# Mutating a nanobody against dynein light chain roadblock

The target is dynein light chain roadblock, from Bilateria: MSSDIEETIKRIQSQKGVVGVIIMDNIGRAIRSTLDDETTNQHSLSLHQLCDKSKNTVKEMDASNDLTFLRLRTKKNEILVAPDKEYMIAVIYKAPA

The starting binder is a nanobody: DVQLVESGGGLVQPGGSLRLSCAASGRTASRYSMGWFRQAPGKEREFIGAIRASSGSTYYALSEYGRFTISRDNSKNTLYLQMNSLRPEDTAVYYCAAGVLLILPDVAAVDYWGQGTLVTVSS

This is the structural model for those sequences.
Amino acid sequence: MSSDIEETIKRIQSQKGVVGVIIMDNIGRAIRSTLDDETTNQHSLSLHQLCDKSKNTVKEMDASNDLTFLRLRTKKNEILVAPDKEYMIAVIYKAPA
Amino acid sequence: DVQLVESGGGLVQPGGSLRLSCAASGRTASRYSMGWFRQAPGKEREFIGAIRASSGSTYYALSEYGRFTISRDNSKNTLYLQMNSLRPEDTAVYYCAAGVLLILPDVAAVDYWGQGTLVTVSS
Repeated sequence: MSSDIEETIKRIQSQKGVVGVIIMDNIGRAIRSTLDDETTNQHSLSLHQLCDKSKNTVKEMDASNDLTFLRLRTKKNEILVAPDKEYMIAVIYKAPA
Repeated sequence: DVQLVESGGGLVQPGGSLRLSCAASGRTASRYSMGWFRQAPGKEREFIGAIRASSGSTYYALSEYGRFTISRDNSKNTLYLQMNSLRPEDTAVYYCAAGVLLILPDVAAVDYWGQGTLVTVSS
């Protein structure tokens, strides 16, 4: 992973309200994380599986379409998941009070 | 290092069209996803759309409704923003952006910014 990616991860993590950033490979294994290992492991596979199912759903609805990112808004936070060919990024934001 | 220079801004009437250009220079420019943001007076910089370096596919902020089209000419190392059906609320400074993680529609994912080009939509 290049130093440019590490600098960008730090910049994203520094934004107001960001709880964590996880980068996963194409099978859901975390390759970079700003969160502790336990939290990272608990979330990375689940988010990857959800994103994969979401990609398939979009294709089933319209084969010429592609999922570009997924947003989950919950009581406590918002989670943005963006897939790419070789990796997937998840950013976890805390919800405003 | 990547340098981005926007051009093509100006005054245009409502309903008109305008094409912005962004010339990219730098030996590693092909590594970066590239896109456009804009900042209207008194507002925060907002995402318009981007092209992913990995796949060449484009993605857009939902609010754009297909009025704006992003394209890239690799032979000229230039990114374009075609804007159609312009409205006064499109008045803003338009910024070219490049980022390794600019698959996220977020200013923090941007590694390099251009200086911006002003677009004014007014009758």

Residues are numbered sequentially along each chain, without an antibody numbering scheme. The site spans a target helix carrying Ile5, Thr8, Arg11 and Ile12, hydrophobic strand residues such as Ala82, Ile89 and Val91, and loop residues including Thr68, Phe69 and Asp84. The nanobody's CDR3 lies across the helix and strands, CDR2 meets the loops, and CDR1 reaches target Asp4. Every structure and outcome here is computed, and no binding has been measured.

1. What does Ser54Gly do in CDR2? The variant scores about level with the starting design, which remains the incumbent, or best design so far. Serine's hydrogen bond to target Asp84 gives way to one from the glycine backbone, and binder Arg52 and Ser55 also engage Asp84. These additions may offset binder Asp106 losing its bonds to target Gln15 and Tyr93.

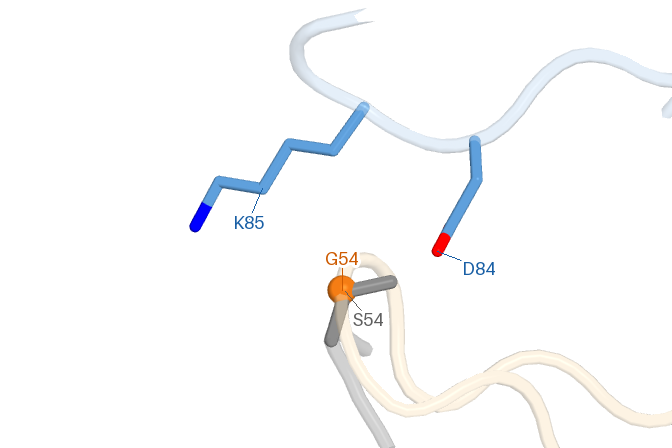
Ser54Gly beside target Asp84 and Lys85, with the old side chain in gray, the new residue in orange and the target in blue. Here and below, any dashes link polar atoms that lie close in one sampled model; the text goes by what most predictions agree on, which may be fewer bonds.

2. How does Leu101Thr fare in CDR3? It underperforms badly in silico. Leucine rests against target Thr8 and Ile89, whereas the threonine variant cannot be placed reliably on the target. A shorter, more polar side chain probably fills this largely hydrophobic space poorly.

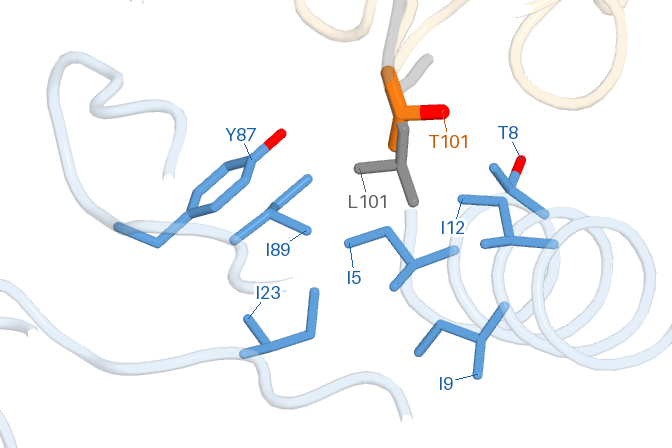
Leu101Thr among target residues including Ile5, Thr8, Ile23 and Ile89.

3. What follows from Ser33Pro in CDR1? A predicted gain makes this the new incumbent. Neither residue keeps a contact with the target, but binder Arg52 acquires a salt bridge to target Asp84, while binder Asp106 loses its bond to target Tyr93. Proline may act indirectly by restricting the loop's shape.

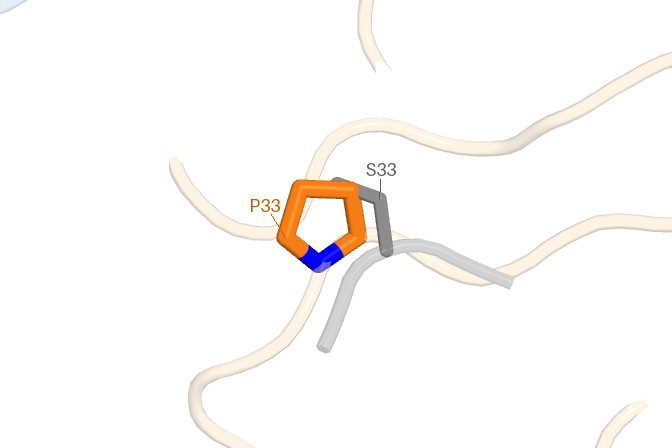
Ser33Pro, with no target residue near enough to draw.

4. Does Asp106Gly in CDR3 change the picture? The predicted effect is negative. Aspartate hydrogen-bonds to target Gln15, and glycine offers no lasting contact in return. Binder Ile103 also loses touch with target Asp84, perhaps because glycine loosens the loop.

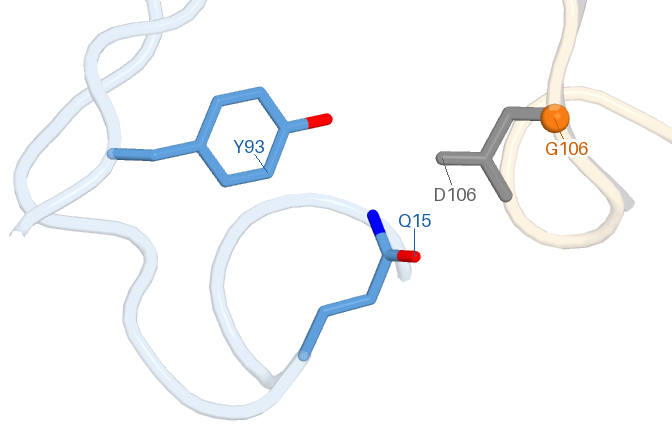
Asp106Gly near target Gln15 and Tyr93.

5. What about Ala29Phe in CDR1? Predicted binding is essentially unchanged, and the incumbent stays. Neither the methyl group nor the much larger ring settles against the target, which likely explains the indifference.

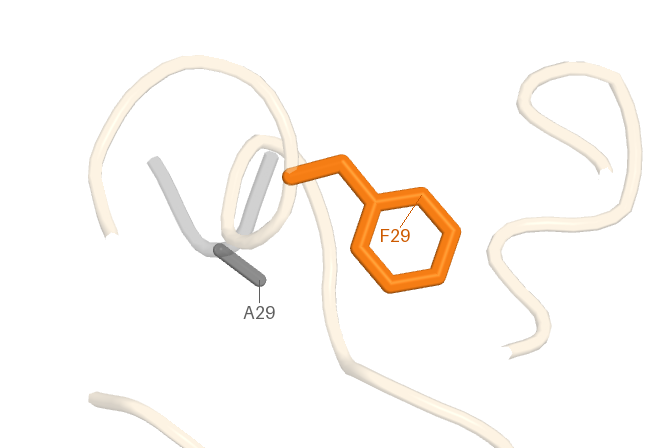
Ala29Phe, with the old binder overlaid on the new pose and no target residue within drawing range.

6. How does CDR1 respond to Arg27Pro? The variant roughly ties with the incumbent and is not kept. Position 27 makes no persistent target contact with either residue, although binder Ile103 slips away from target Asp84.

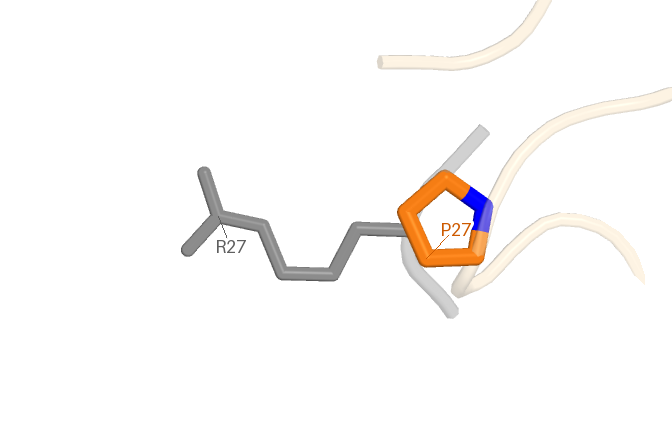
Arg27Pro, with no target residue close enough to show.

7. What happens when Arg52Lys and Leu101Arg come together? The predicted loss is large, and no dependable complex emerges. In the incumbent, Arg52 bonds to target Thr68, Pro83 and Asp84, while Leu101 nestles among target Ile5, Thr8, Ile23 and Ile89. Burying a charge among isoleucines could be costly, but this variant alone cannot separate the two mutations.

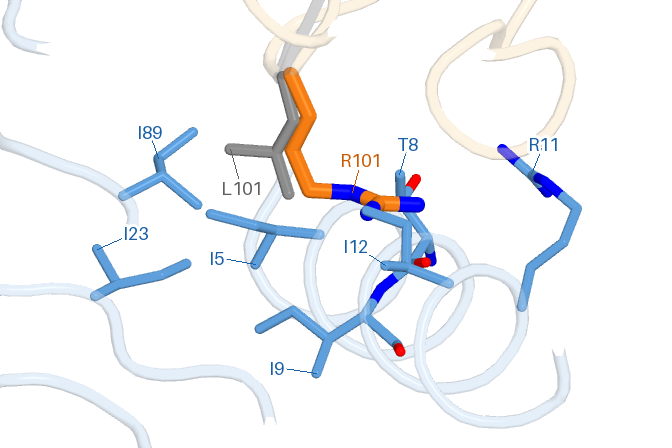
Leu101Arg overlaid on the earlier design's pose, near target Ile5, Thr8, Ile23 and Ile89.

8. What does Ala109Asn bring to CDR3? It scores far below the incumbent. Alanine only grazes target Thr8, Arg11 and Ile12, yet with asparagine the binder's placement becomes uncertain. There may be too little room beside the helix for a larger, polar group.

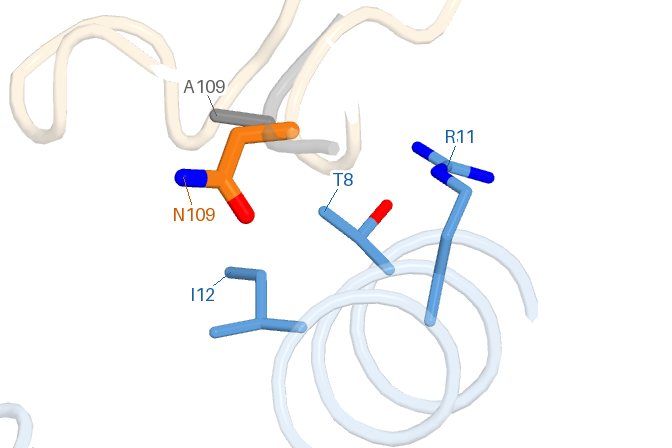
Ala109Asn overlaid on the earlier design's pose, beside target Thr8, Arg11 and Ile12.

9. How does Arg52Tyr compare in CDR2? Predicted binding is much weaker. Arginine hydrogen-bonds to the target backbone at Thr68 and Pro83 and pairs with the charge of Asp84, while tyrosine merely brushes these residues. Contacts from binder Leu104 to target Leu80 and binder Asp106 to target Gln15 also disappear. A rigid, neutral ring seems a poor substitute for a flexible, positively charged donor.

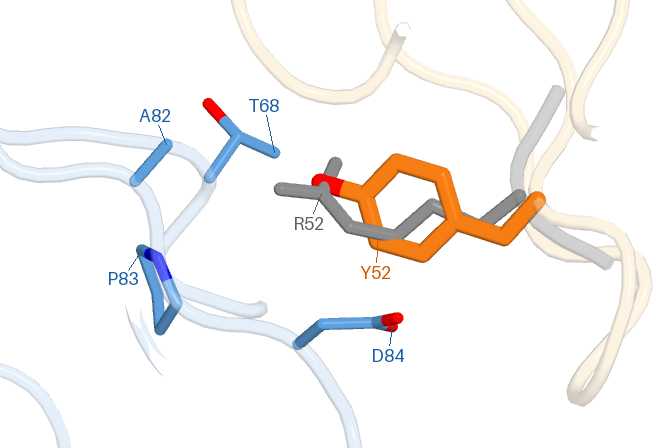
Arg52Tyr with target Thr68, Ala82, Pro83 and Asp84.

10. What is the effect of Ala108Val in CDR3? It brings a steep predicted loss. Alanine fits against target Arg11, Ile12 and Gln15, and its backbone hydrogen-bonds to Arg11. Valine yields no convincing arrangement, suggesting that its branched side chain crowds a close fit.

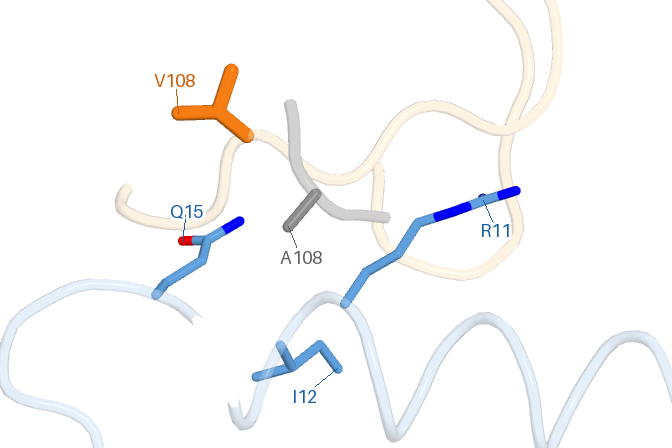
Ala108Val beside target Arg11, Ile12 and Gln15.

11. What does Arg52Lys do alone? The predicted effect is neutral, so arginine stays. Lysine preserves the hydrogen bonds to the target backbone at Thr68 and Pro83 and leans on Thr68, but lacks the Asp84 salt bridge. The backbone bonds therefore appear to matter more, and Leu101Arg becomes the likely cause of the loss in variant 7.

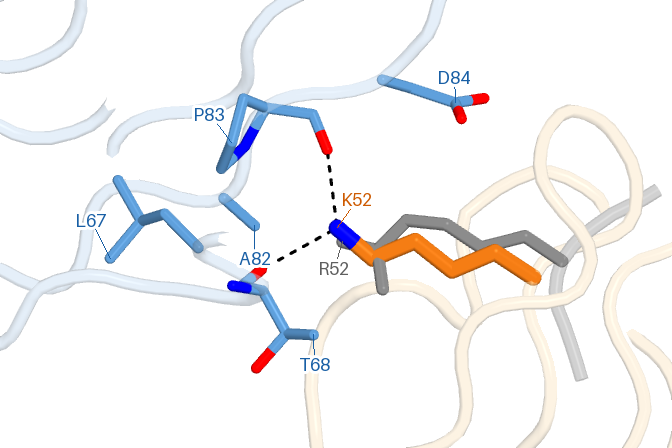
Arg52Lys near target residues including Thr68, Pro83 and Asp84.

12. How do Arg27Pro and Asp106Ile fare as a pair? They outperform the incumbent in silico, and both are carried forward. Position 27 still does not engage the target. Position 106 trades its hydrogen bond to target Gln15 for hydrophobic contact with target Ile12, while binder Leu104 leaves target Leu80. Since Arg27Pro alone is neutral, Ile106 probably supplies the gain, offering a nonpolar surface that aspartate and glycine lack.

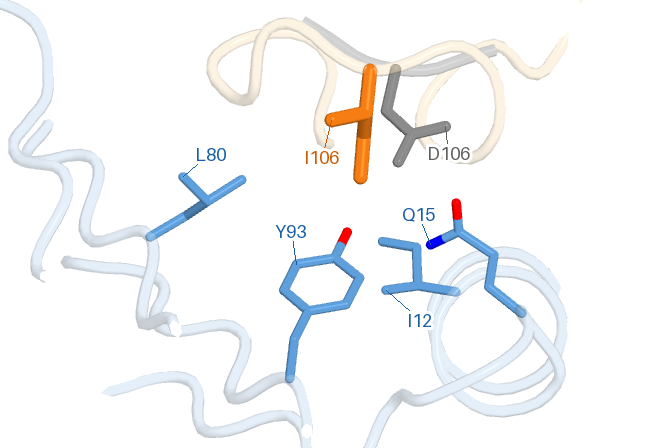
Asp106Ile with target Ile12, Gln15, Leu80 and Tyr93.

13. What does Arg52Tyr do in this new background? It scores below the incumbent. Tyrosine manages a hydrogen bond to the backbone of target Thr68, but arginine's links to Pro83 and Asp84 are gone, as is the bond from binder Ser54 to Asp84. The ring apparently reproduces only part of what arginine or lysine provides.

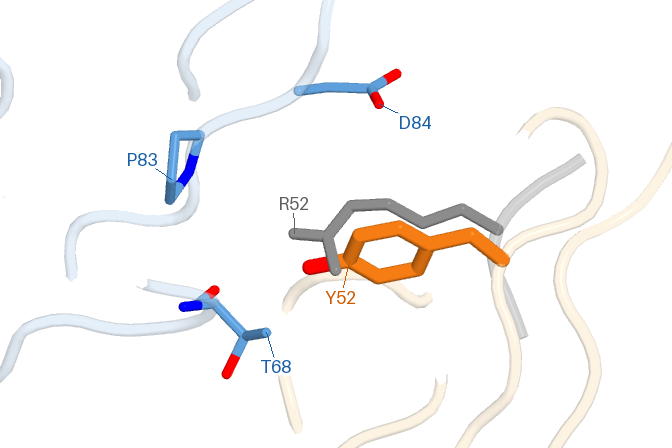
Arg52Tyr beside target Thr68, Pro83 and Asp84.

14. What comes of combining Ser54Arg in CDR2 with Val110Ala in CDR3? The predicted effect is strongly negative. Position 54 exchanges its hydrogen bond to target Asp84 for a glancing contact with target Lys85, and position 110 loses its backbone bond to target Arg11. Binder Leu101 also parts from target Ile5. Either mutation, or both, could be responsible.

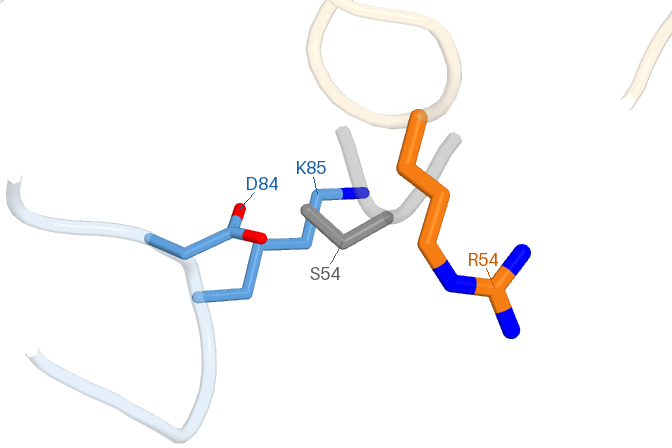
Ser54Arg near target Asp84 and Lys85.

15. How does Ala108Val behave with Pro27 and Ile106 in place? It underperforms severely in silico. Alanine still sits against target Arg11, Ile12 and Gln15, and valine again leaves the complex poorly defined. The repeat strengthens the inference that space here is tight.

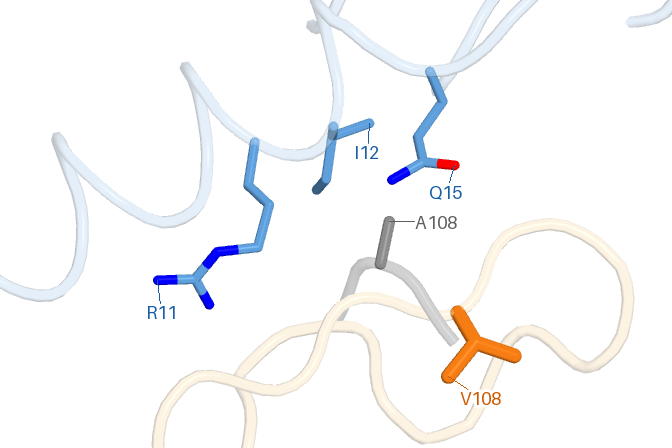
Ala108Val with target Arg11, Ile12 and Gln15.

16. Does Tyr59Leu in CDR2 make a difference? Predicted binding is stronger, and the variant becomes the incumbent. Tyrosine lies against target Thr68 and Phe69, whereas leucine contacts only Phe69. A compact hydrophobic side chain may suit that ring, though the contacts alone do not explain the gain.

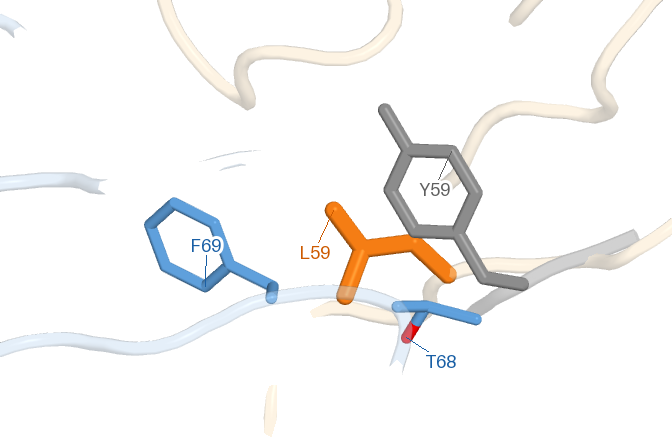
Tyr59Leu beside target Thr68 and Phe69.

17. What about Leu101Val together with Leu104Gln? The pair scores far below the incumbent and has no reliable binding geometry. In the incumbent, Leu101 fills its isoleucine-rich site and Leu104 covers target Ala82, Ile89 and Val91. Shortening one and making the other polar could each disrupt hydrophobic packing, but their shares are unknown.

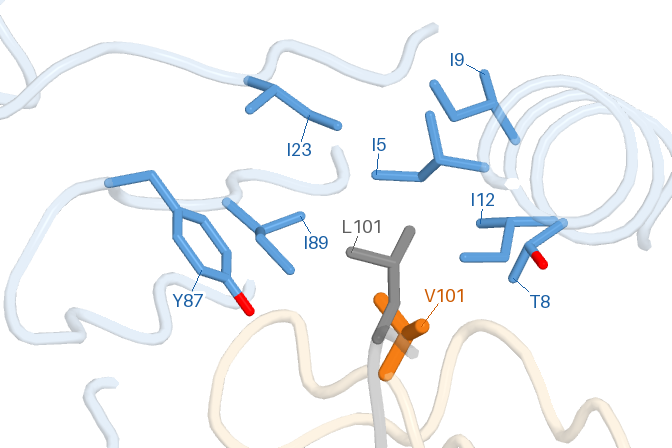
Leu101Val overlaid on the earlier design's pose, near target Ile5, Thr8, Ile23 and Ile89.

18. Where do Tyr32Arg and Val110Glu lead? The result is a large predicted loss, with no trustworthy placement of the binder. The incumbent's Tyr32 hydrogen-bonds to target Asp4, and its Val110 backbone to target Arg11. Both new charges look complementary to those partners, but that is evidently not enough, and neither mutation can be singled out.

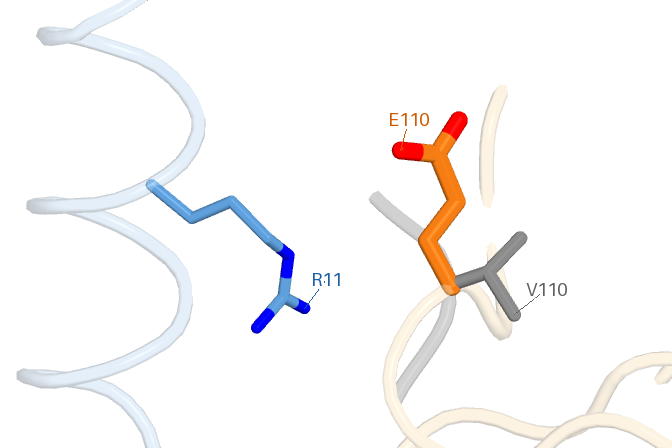
Val110Glu overlaid on the earlier design's pose, beside target Arg11.

19. What does Val110Trp do? Predicted binding is far weaker, although the backbone bond to target Arg11 survives. Binder Val100 gains contact with target Asp4, and binder Leu102 with target Asp84 and Tyr87. Meanwhile binder Tyr32, Leu101 and Ile103 lose their respective links to target Asp4, Ile23 and Ala82. The bulky ring seems to shift the interface into a less favorable fit.

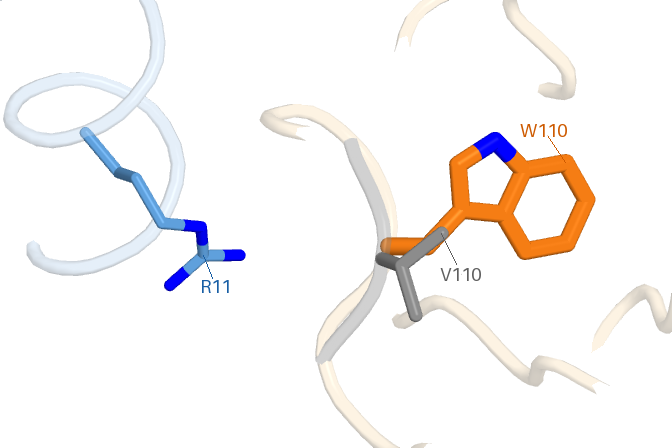
Val110Trp next to target Arg11.

The best design overall is variant 16, which carries Arg27Pro, Ser33Pro, Tyr59Leu and Asp106Ile. It scores far above the starting design, and its interface is predicted with confidence.

Its sequence is: DVQLVESGGGLVQPGGSLRLSCAASGPTASRYPMGWFRQAPGKEREFIGAIRASSGSTLYALSEYGRFTISRDNSKNTLYLQMNSLRPEDTAVYYCAAGVLLILPIVAAVDYWGQGTLVTVSS

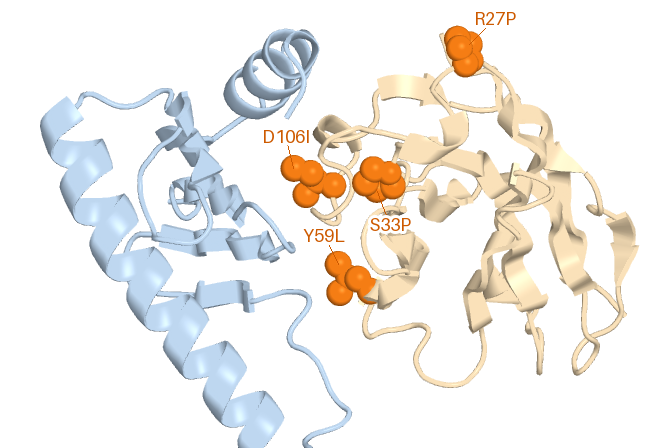
The whole final complex, with the target in pale blue, the binder in pale orange and side chains that differ from the start as orange spheres.

For this target, the predictions favor a hydrophobic CDR3 spanning the helix and strands. Binder Leu101 reaches both, Ile103 and Leu104 cover the area around target Ala82 and Ile89, and Ile106 meets target Ile12. Beside the helix they favor small alanines at binder positions 108 and 109 and valine at 110, with target Arg11 held by backbone hydrogen bonds and a salt bridge from binder Asp111.

In CDR2, the predictions favor a long, positively charged donor at 52, arginine or lysine, to reach the target backbone at Thr68 and Pro83, and leucine at 59 against target Phe69. In CDR1, proline at 33 helps without a direct contact, while 27 and 29 tolerate the changes tried. The substitutions to avoid, as modelled, are polar or charged residues at 101, tyrosine at 52, glycine at 106, and added bulk from 108 through 110.